A nanobody against RecX, swap by swap

A leucine on a helix of the regulatory protein RecX, from Cyclobacteriaceae, lay at the center of the site addressed by this 115-residue nanobody. The effects on binding reported here come from calculation rather than experiment, as do all the structures.

Target sequence: MSLPEKENLGQMASLESLPSEVWNRAASFCAYQERCELEVRAKLQELEVPDALIGSVLERLAEEGFLDERRFVESFVRGRFSIKKWGRVRIRQELKLRGISDELILFGMELIEDEVYQEVLNGLADRKWAATREANPFIKKAKLQRFLLFRGFETDLIRETMERLSRQPS

Starting nanobody: QVQLQESGGGLVQPGGSLRLSCAASGSVSSILSMGWYRQPPGKQREWVATITSDGKTNYADSVKGRFAISRDNAKNTVYLQMNDLKPEDTAVYYCNALISEGVSWGQGTQVTVSS

Predicted structure:
Amino acid sequence: MSLPEKENLGQMASLESLPSEVWNRAASFCAYQERCELEVRAKLQELEVPDALIGSVLERLAEEGFLDERRFVESFVRGRFSIKKWGRVRIRQELKLRGISDELILFGMELIEDEVYQEVLNGLADRKWAATREANPFIKKAKLQRFLLFRGFETDLIRETMERLSRQPS
Amino acid sequence: QVQLQESGGGLVQPGGSLRLSCAASGSVSSILSMGWYRQPPGKQREWVATITSDGKTNYADSVKGRFAISRDNAKNTVYLQMNDLKPEDTAVYYCNALISEGVSWGQGTQVTVSS
């Protein structure tokens, strides 16, 4: 029983010469959670897949259904919006940083229904407004604005929300 | 984990050029990509350009052909070359870096394009 030599990994000329352990680890990485191509590329580099083969391995992972950036976007958007309550501005910014195409970002944004989005924004704003102990109304508004901007909600929606809350007597 | 420091902002006339720098320090080997974003006065922060660890670049439509993002791996520094600057390019420019745990942001550098 012998292990492959380091030179065999560094001298891989084709996808078929990839050790099965390397393939299994790459596939398991994708199966554990949805991954974007950038994350999988970094994993393949960690596994010492030669740069010349990385594209072929990514293509095979995609063909076998382990890597799917549309599925990644759906999981990302649903998780960040539904669980973490991020707004669209922050979700879009983070998808662009992950190298996701404009087409897939548009697809992801369309998964968020406008009525649900507004309900989440209003709920966050109402709770933050009620929890903010601040006698100065300008400072209270500024704290709410900063909170909502950090979560990535659109400035026009934040302004409308602050105007609504300002009209309500305490 | 990763600290980012932007530099190179300033006042420039329309049609001029500036080169922004973003130096990364800390756990720099974990960086998957770096990007430039900008916040124009009174507007939301918007994406400008991204460069991935494998060197692929991508740009917002509004800056394609005028801006170029590049990286010096030896210095862990990303650059944004901005040519043919226009008044609408006036903004605070932020660098960021994607790592496995999330995104790190710089403090920003002001770019003002005015005659």
């Amino acid at each position: 029983m012998s292990l492959p030599e380091k030179e065999n990994l560094g001298q891989m000329a084709s996808l078929e010469s990839l050790p099965s352990e390397v393939w299994n680890r790459a596939a398991s990485f994708c199966a554990y959670q949805e991954r974007c191509e950038l994350e999988v590329r970094a994993k393949l580099q960690e596994l010492e897949v030669p740069d010349a083969l990385i594209g072929s391995v990514l293509e095979r992972l995609a063909e076998e259904g382990f890597l799917d950036e549309r599925r990644f976007v759906e999981s990302f958007v649903r998780g960040r919006f539904s669980i973490k309550k991020w707004g669209r501005v922050r979700i879009r910014q983070e998808l662009k940083l992950r190298g996701i195409s404009d087409e897939l970002i548009l697809f992801g944004m369309e998964l968020i229904e406008d009525e649900v989005y507004q309900e989440v924004l209003n709920g966050l704003a109402d709770r933050k407004w009620a929890a903010t102990r601040e006698a100065n109304p300008f400072i209270k508004k500024a704290k709410l604005q900063r909170f909502l901007l950090f979560r990535g909600f659109e400035t026009d929606l934040i302004r409308e929300t602050m105007e609504r809350l300002s009209r309500q007597p305490s | 984990q990763v600290q980012l420091q932007e530099s190179g902002g300033g006042l420039v006339q329309p049609g001029g050029s500036l080169r922004l720098s973003c130096a990364a320090s800390g756990s720099v080997s974990s960086i998957l990509s770096m990007g430039w974003y900008r916040q124009p006065p009174g507007k939301q922060r918007e994406w400008v350009a991204t460069i991935t660890s494998d060197g692929k670049t991508n740009y917002a439509d509004s800056v394609k052909g005028r801006f170029a993002i590049s990286r010096d791996n030896a210095k862990n520094t990303v650059y944004l070359q901005m040519n043919d600057l226009k008044p609408e390019d006036t903004a605070v420019y932020y660098c960021n870096a994607l790592i496995s745990e999330g995104v790190s942001w710089g403090q920003g550098t002001q770019v003002t394009v005015s005659s």

Numbering is sequential along each chain and follows no antibody scheme. The central leucine, target L97, was met by binder S33, N96, L98 and V103. Binder L32, T52 and D54 faced target L38 and R41, while the framework reached Q93, K96 and their surroundings. A script chose the swaps, and each mutant was built on and compared with the current lead, initially the starting nanobody.

The first mutant combined M34T in CDR1, where methionine grazed target L97, with E101A in CDR3, where glutamate had no lasting contact. The pair made for a far better predicted binder and became the current lead. T34 still only grazed L97, A101 stayed clear, and binder Y37 lost its hydrogen bond to the backbone of target Q93. These contacts did not explain the gain.

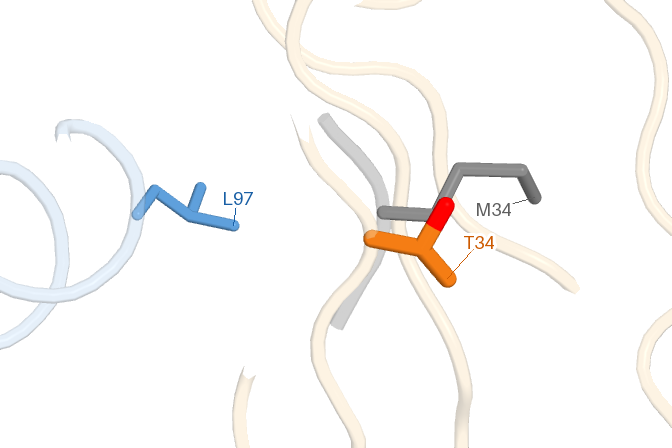
M34T near target L97, with the old side chain gray, the new one orange and target residues blue. In every panel, a dashed line is a polar contact in that particular model; only those that persist from model to model count as bonds in the text.

S33F replaced a CDR1 serine that lay against target L97 and hydrogen-bonded to its backbone, while N96Q lengthened a CDR3 residue touching the same leucine. The modelled hold on the target was far weaker. No reliable pose emerged, perhaps because the added bulk crowded L97.

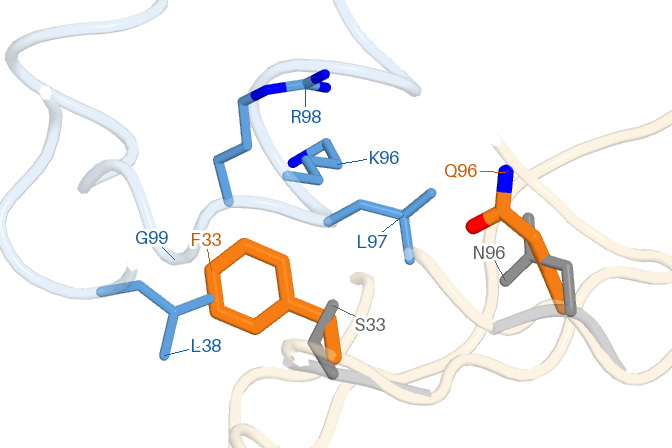
S33F and N96Q, overlaid on the earlier pose, near target L38, K96 and L97.

S33L was paired with T50S in CDR2, both old residues resting on target L97. The predicted result was a large setback. The binder could not be placed with confidence; leucine may have been too large, or the threonine's methyl group may have been missed.

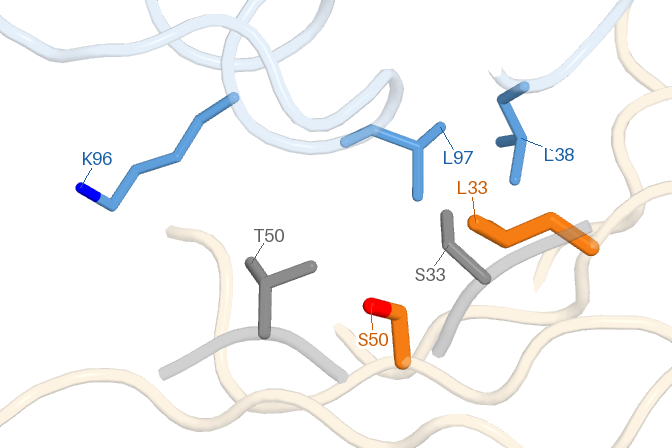
S33L and T50S with target L38, K96 and L97.

S33M changed the same serine, and D54N neutralized a CDR2 aspartate that formed a salt bridge with target R41 but sat near the like-charged E37. In the model, the binder appeared much worse at binding. With no dependable pose, neither swap could be singled out.

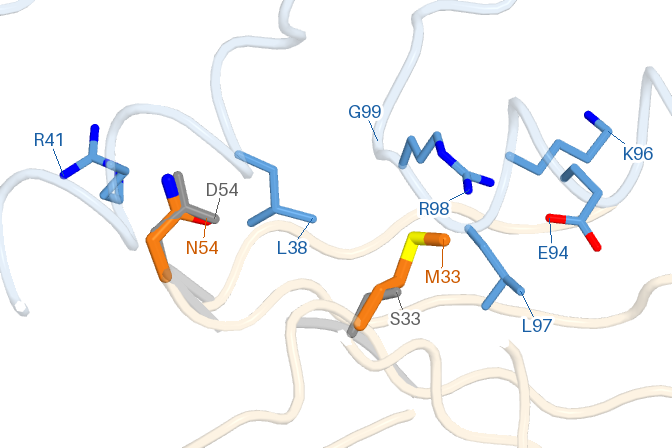
S33M and D54N, overlaid on the earlier pose, near target L38, R41 and L97.

G35K altered a CDR1 glycine that just brushed target L97, and T52V a CDR2 threonine lying against L38. With both in place, the binder was expected to bind far worse. Its position was uncertain, plausibly because lysine needed room that glycine had not.

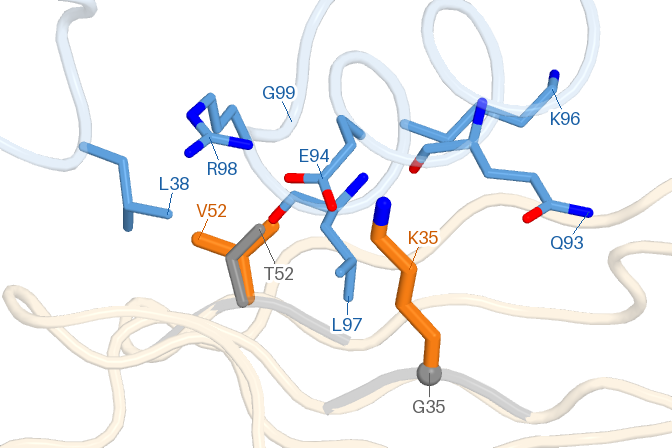
G35K and T52V, overlaid on the earlier pose, near target L38, Q93 and L97.

T52W alone exchanged that threonine beside target L38 for tryptophan. It made for a much poorer predicted binder. No convincing pose was found, suggesting too little space for an indole ring.

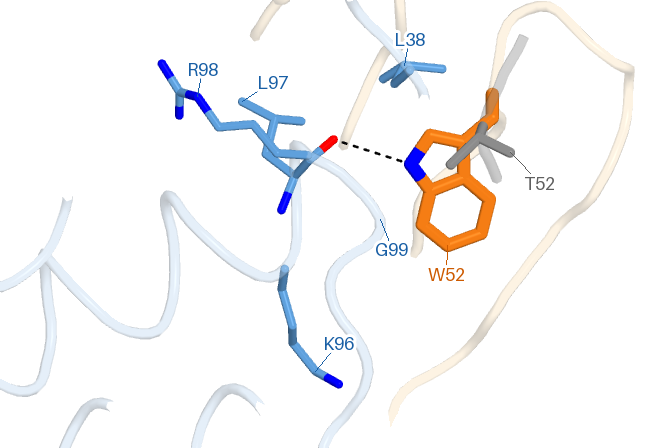
T52W with target L38, K96 and L97.

D54W replaced the aspartate that paired with target R41 near E37. The computed hold was stronger, and this mutant became the current lead. W54 lay against L38 and R41, while binder T52 lost its packing on L38 and framework Q44 moved its backbone-directed hydrogen bond from target F153 to T155. Tryptophan can cover a leucine and stack against an arginine; this, with relief from repulsion by E37, probably outweighed the lost salt bridge.

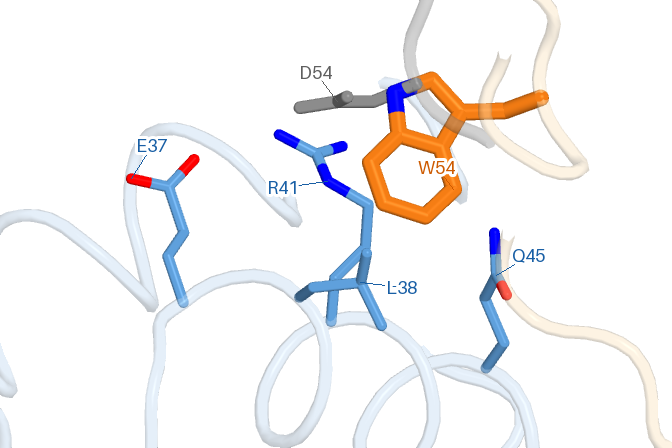
D54W with target E37, L38, R41 and Q45.

L32I changed a CDR1 leucine resting on target L38, and N96F the asparagine against L97. The prediction amounted to a severe setback. I32 touched L38 and A42, and F96 met L97, but the pose shifted and binder S33 lost its hydrogen bond. The new side chains may have fitted only by displacing the binder.

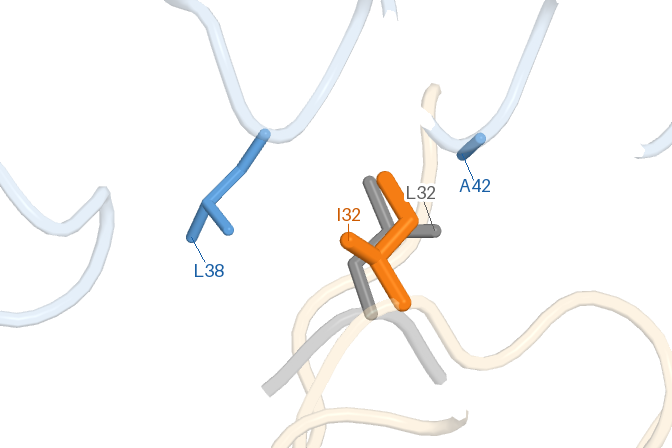
L32I with target L38 and A42.

S33F, at the serine bonded to the backbone of target L97, came with L98Y, at a CDR3 leucine touching target L38, L97 and R98. The modelled binder appeared far worse at binding. It had no trustworthy pose, as might follow from forcing aromatic rings into a close fit.

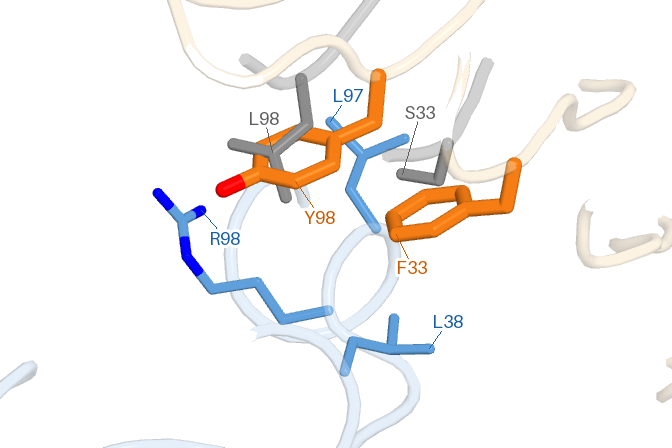
L98Y and S33F with target L38, L97 and R98.

T50M and V103K replaced a CDR2 threonine and a CDR3 valine, both against target L97. The mutant was expected to bind much worse. It took a different pose, with M50 on target G99 and K103 making no lasting contact. Losing the short side chains around L97 may have unseated it.

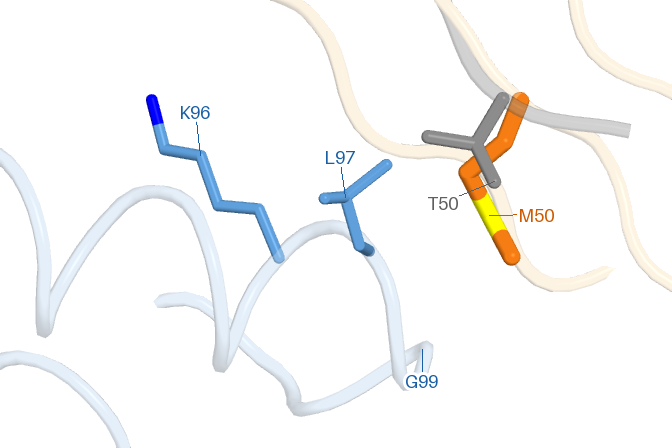
T50M with target K96, L97 and G99.

S33R alone replaced the serine hydrogen-bonded to target L97. It made for a far worse predicted binder. No pose was reliable, and here the loss could be assigned to position 33, where arginine was probably too long.

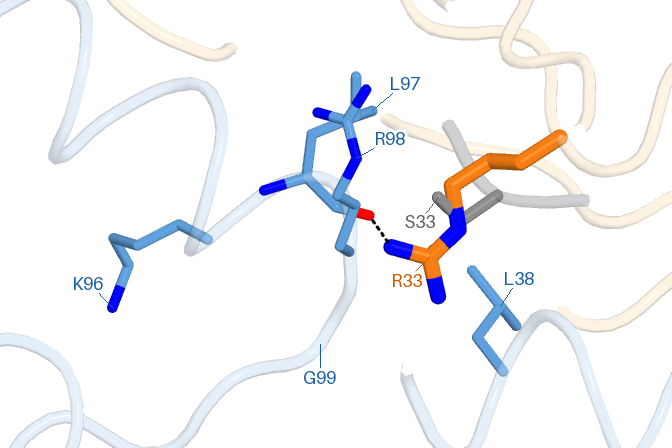
S33R with target L38, L97 and R98.

I99T changed a CDR3 isoleucine that had no persistent target contact. The computed hold was essentially unchanged, and the swap was not kept. Threonine also stayed clear of the target, which likely explained the indifference.

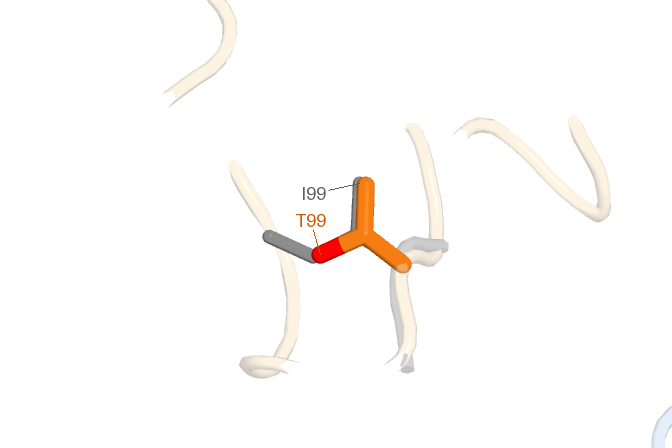
I99T, with no target residue close enough to be drawn.

L32F enlarged the leucine lying against target L38. In prediction, it was a major setback. F32 reached L38, E39 and A42, while binder Q44 exchanged its hydrogen bond to target T155 for one to L149. The broader contact did not explain the loss, though a bulky ring beside acidic E39 may have fitted poorly.

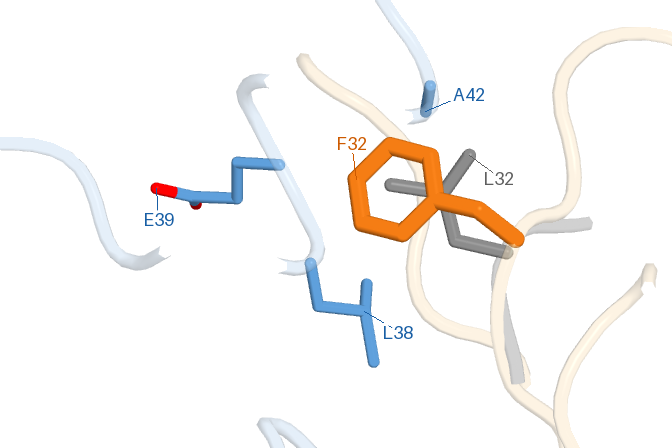
L32F with target L38, E39 and A42.

S33I substituted a branched hydrocarbon for the serine bonded to target L97. In the model, this left the binder much worse at binding. The pose was unresolved; isoleucine both lacks the hydroxyl and takes more room, and either could have mattered.

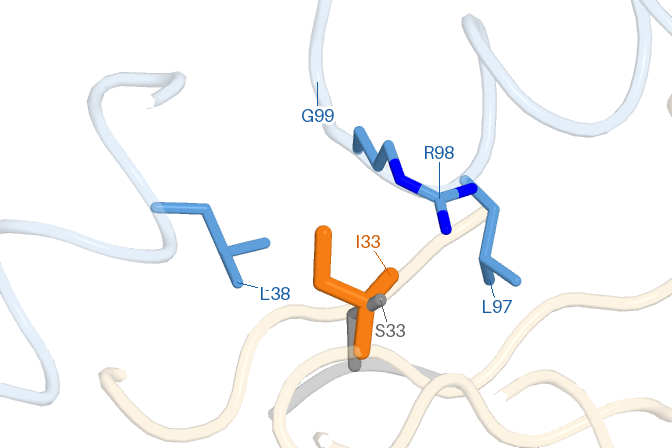
S33I, overlaid on the earlier pose, near target L38, L97 and R98.

T50W replaced the threonine on target L97, and L98Q the leucine touching L38, L97 and R98. The binder was expected to bind far worse. No firm placement emerged, and either crowding by tryptophan or a polar amide among leucines could have been responsible.

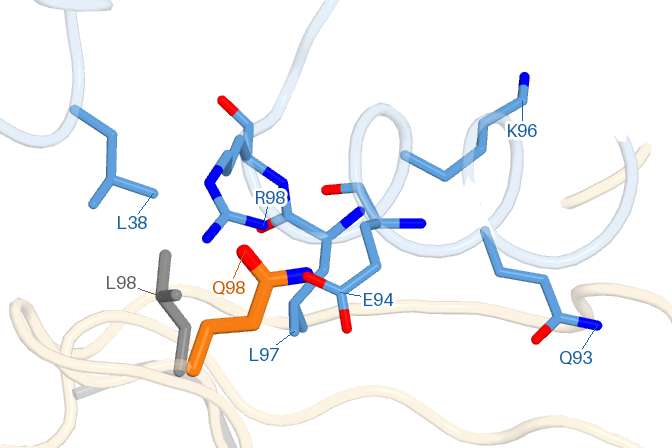
L98Q, overlaid on the earlier pose, near target L38, L97 and R98.

S33R and N96L changed the serine and asparagine that met target L97. Together they made for a much worse predicted binder. R33 kept the hydrogen bond to the L97 backbone and L96 touched that leucine, but the pose shifted, drawing binder Y37 off target Q93 and binder W47 off K96. Keeping the bond was apparently insufficient without a small side chain.

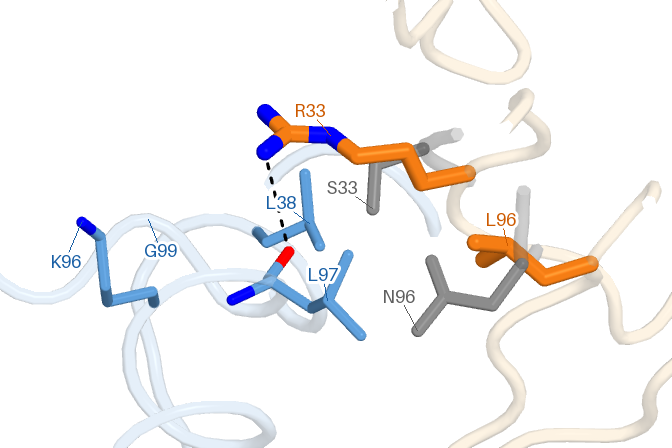
S33R and N96L with target L38, K96 and L97.

L32P replaced the leucine against target L38, and T52A the threonine that now only skimmed it. The computed hold was stronger, and the pair entered the current lead. P32 rested on target A42, A52 still skimmed L38, and binder S33 gained packing against L38 and L97, while the Q44 hydrogen bond returned from T155 to F153. Smaller side chains, or a loop stiffened by proline, may have seated the serine more closely, though neither swap was tested alone.

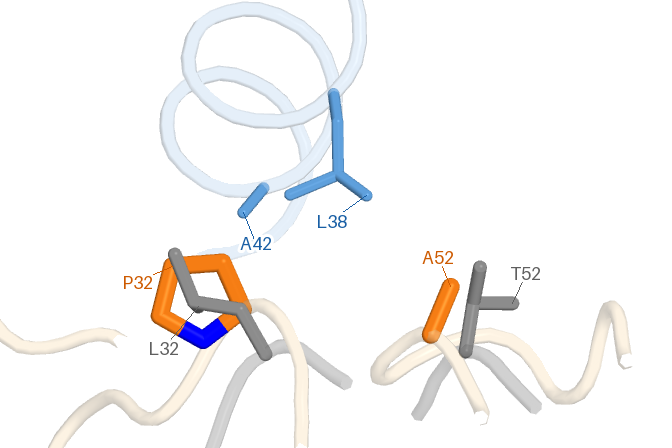
L32P and T52A with target L38 and A42.

A52T restored threonine where alanine skimmed target L38, and V103H replaced the valine against E94 and L97. The predicted outcome was a large setback, with no credible pose. Since earlier leads had tolerated threonine, histidine was the likelier cause, though this was not isolated.

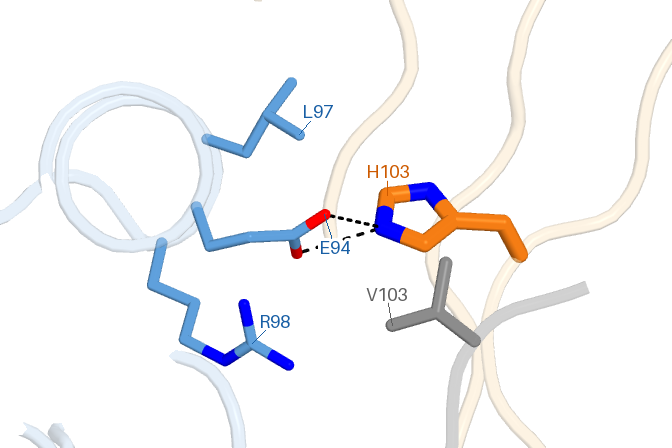
V103H with target E94, L97 and R98.

The best design therefore carried L32P, M34T, T52A, D54W and E101A. It had a confidently modelled interface and was predicted to bind far better than the starting nanobody.

Final sequence: QVQLQESGGGLVQPGGSLRLSCAASGSVSSIPSTGWYRQPPGKQREWVATIASWGKTNYADSVKGRFAISRDNAKNTVYLQMNDLKPEDTAVYYCNALISAGVSWGQGTQVTVSS

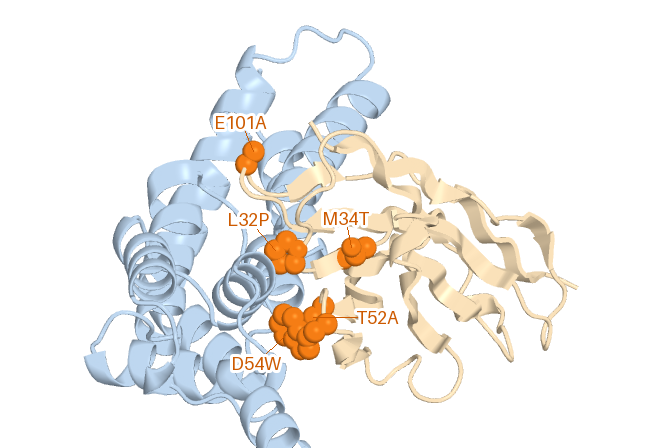
The final complex, with the target pale blue, the binder pale orange and side chains differing from the start as orange spheres.

The predictions favored a close fit around target L97, made by binder S33, T50, N96, L98 and V103. Position 33 wanted a small side chain able to hydrogen-bond to the target backbone, and every larger replacement tried fared badly. The others were changed only in pairs, so the case for keeping them modest in size and uncharged was less direct.

Toward target L38, R41, A42 and Q45, the models preferred tryptophan to aspartate at binder position 54, with compact residues at 32 and 52. In the final model, binder S53 also hydrogen-bonded to Q45. The framework completed the interface, with Y37 and R45 on target Q93, W47 on K96, and Q44 against V89 and bonded to the backbone of L149 and F153, although its role was never tested by swaps. T34 and A101 were favored together for no visible reason. The predictions argued chiefly against aromatic bulk at 32 and 52 and against large or charged side chains around L97.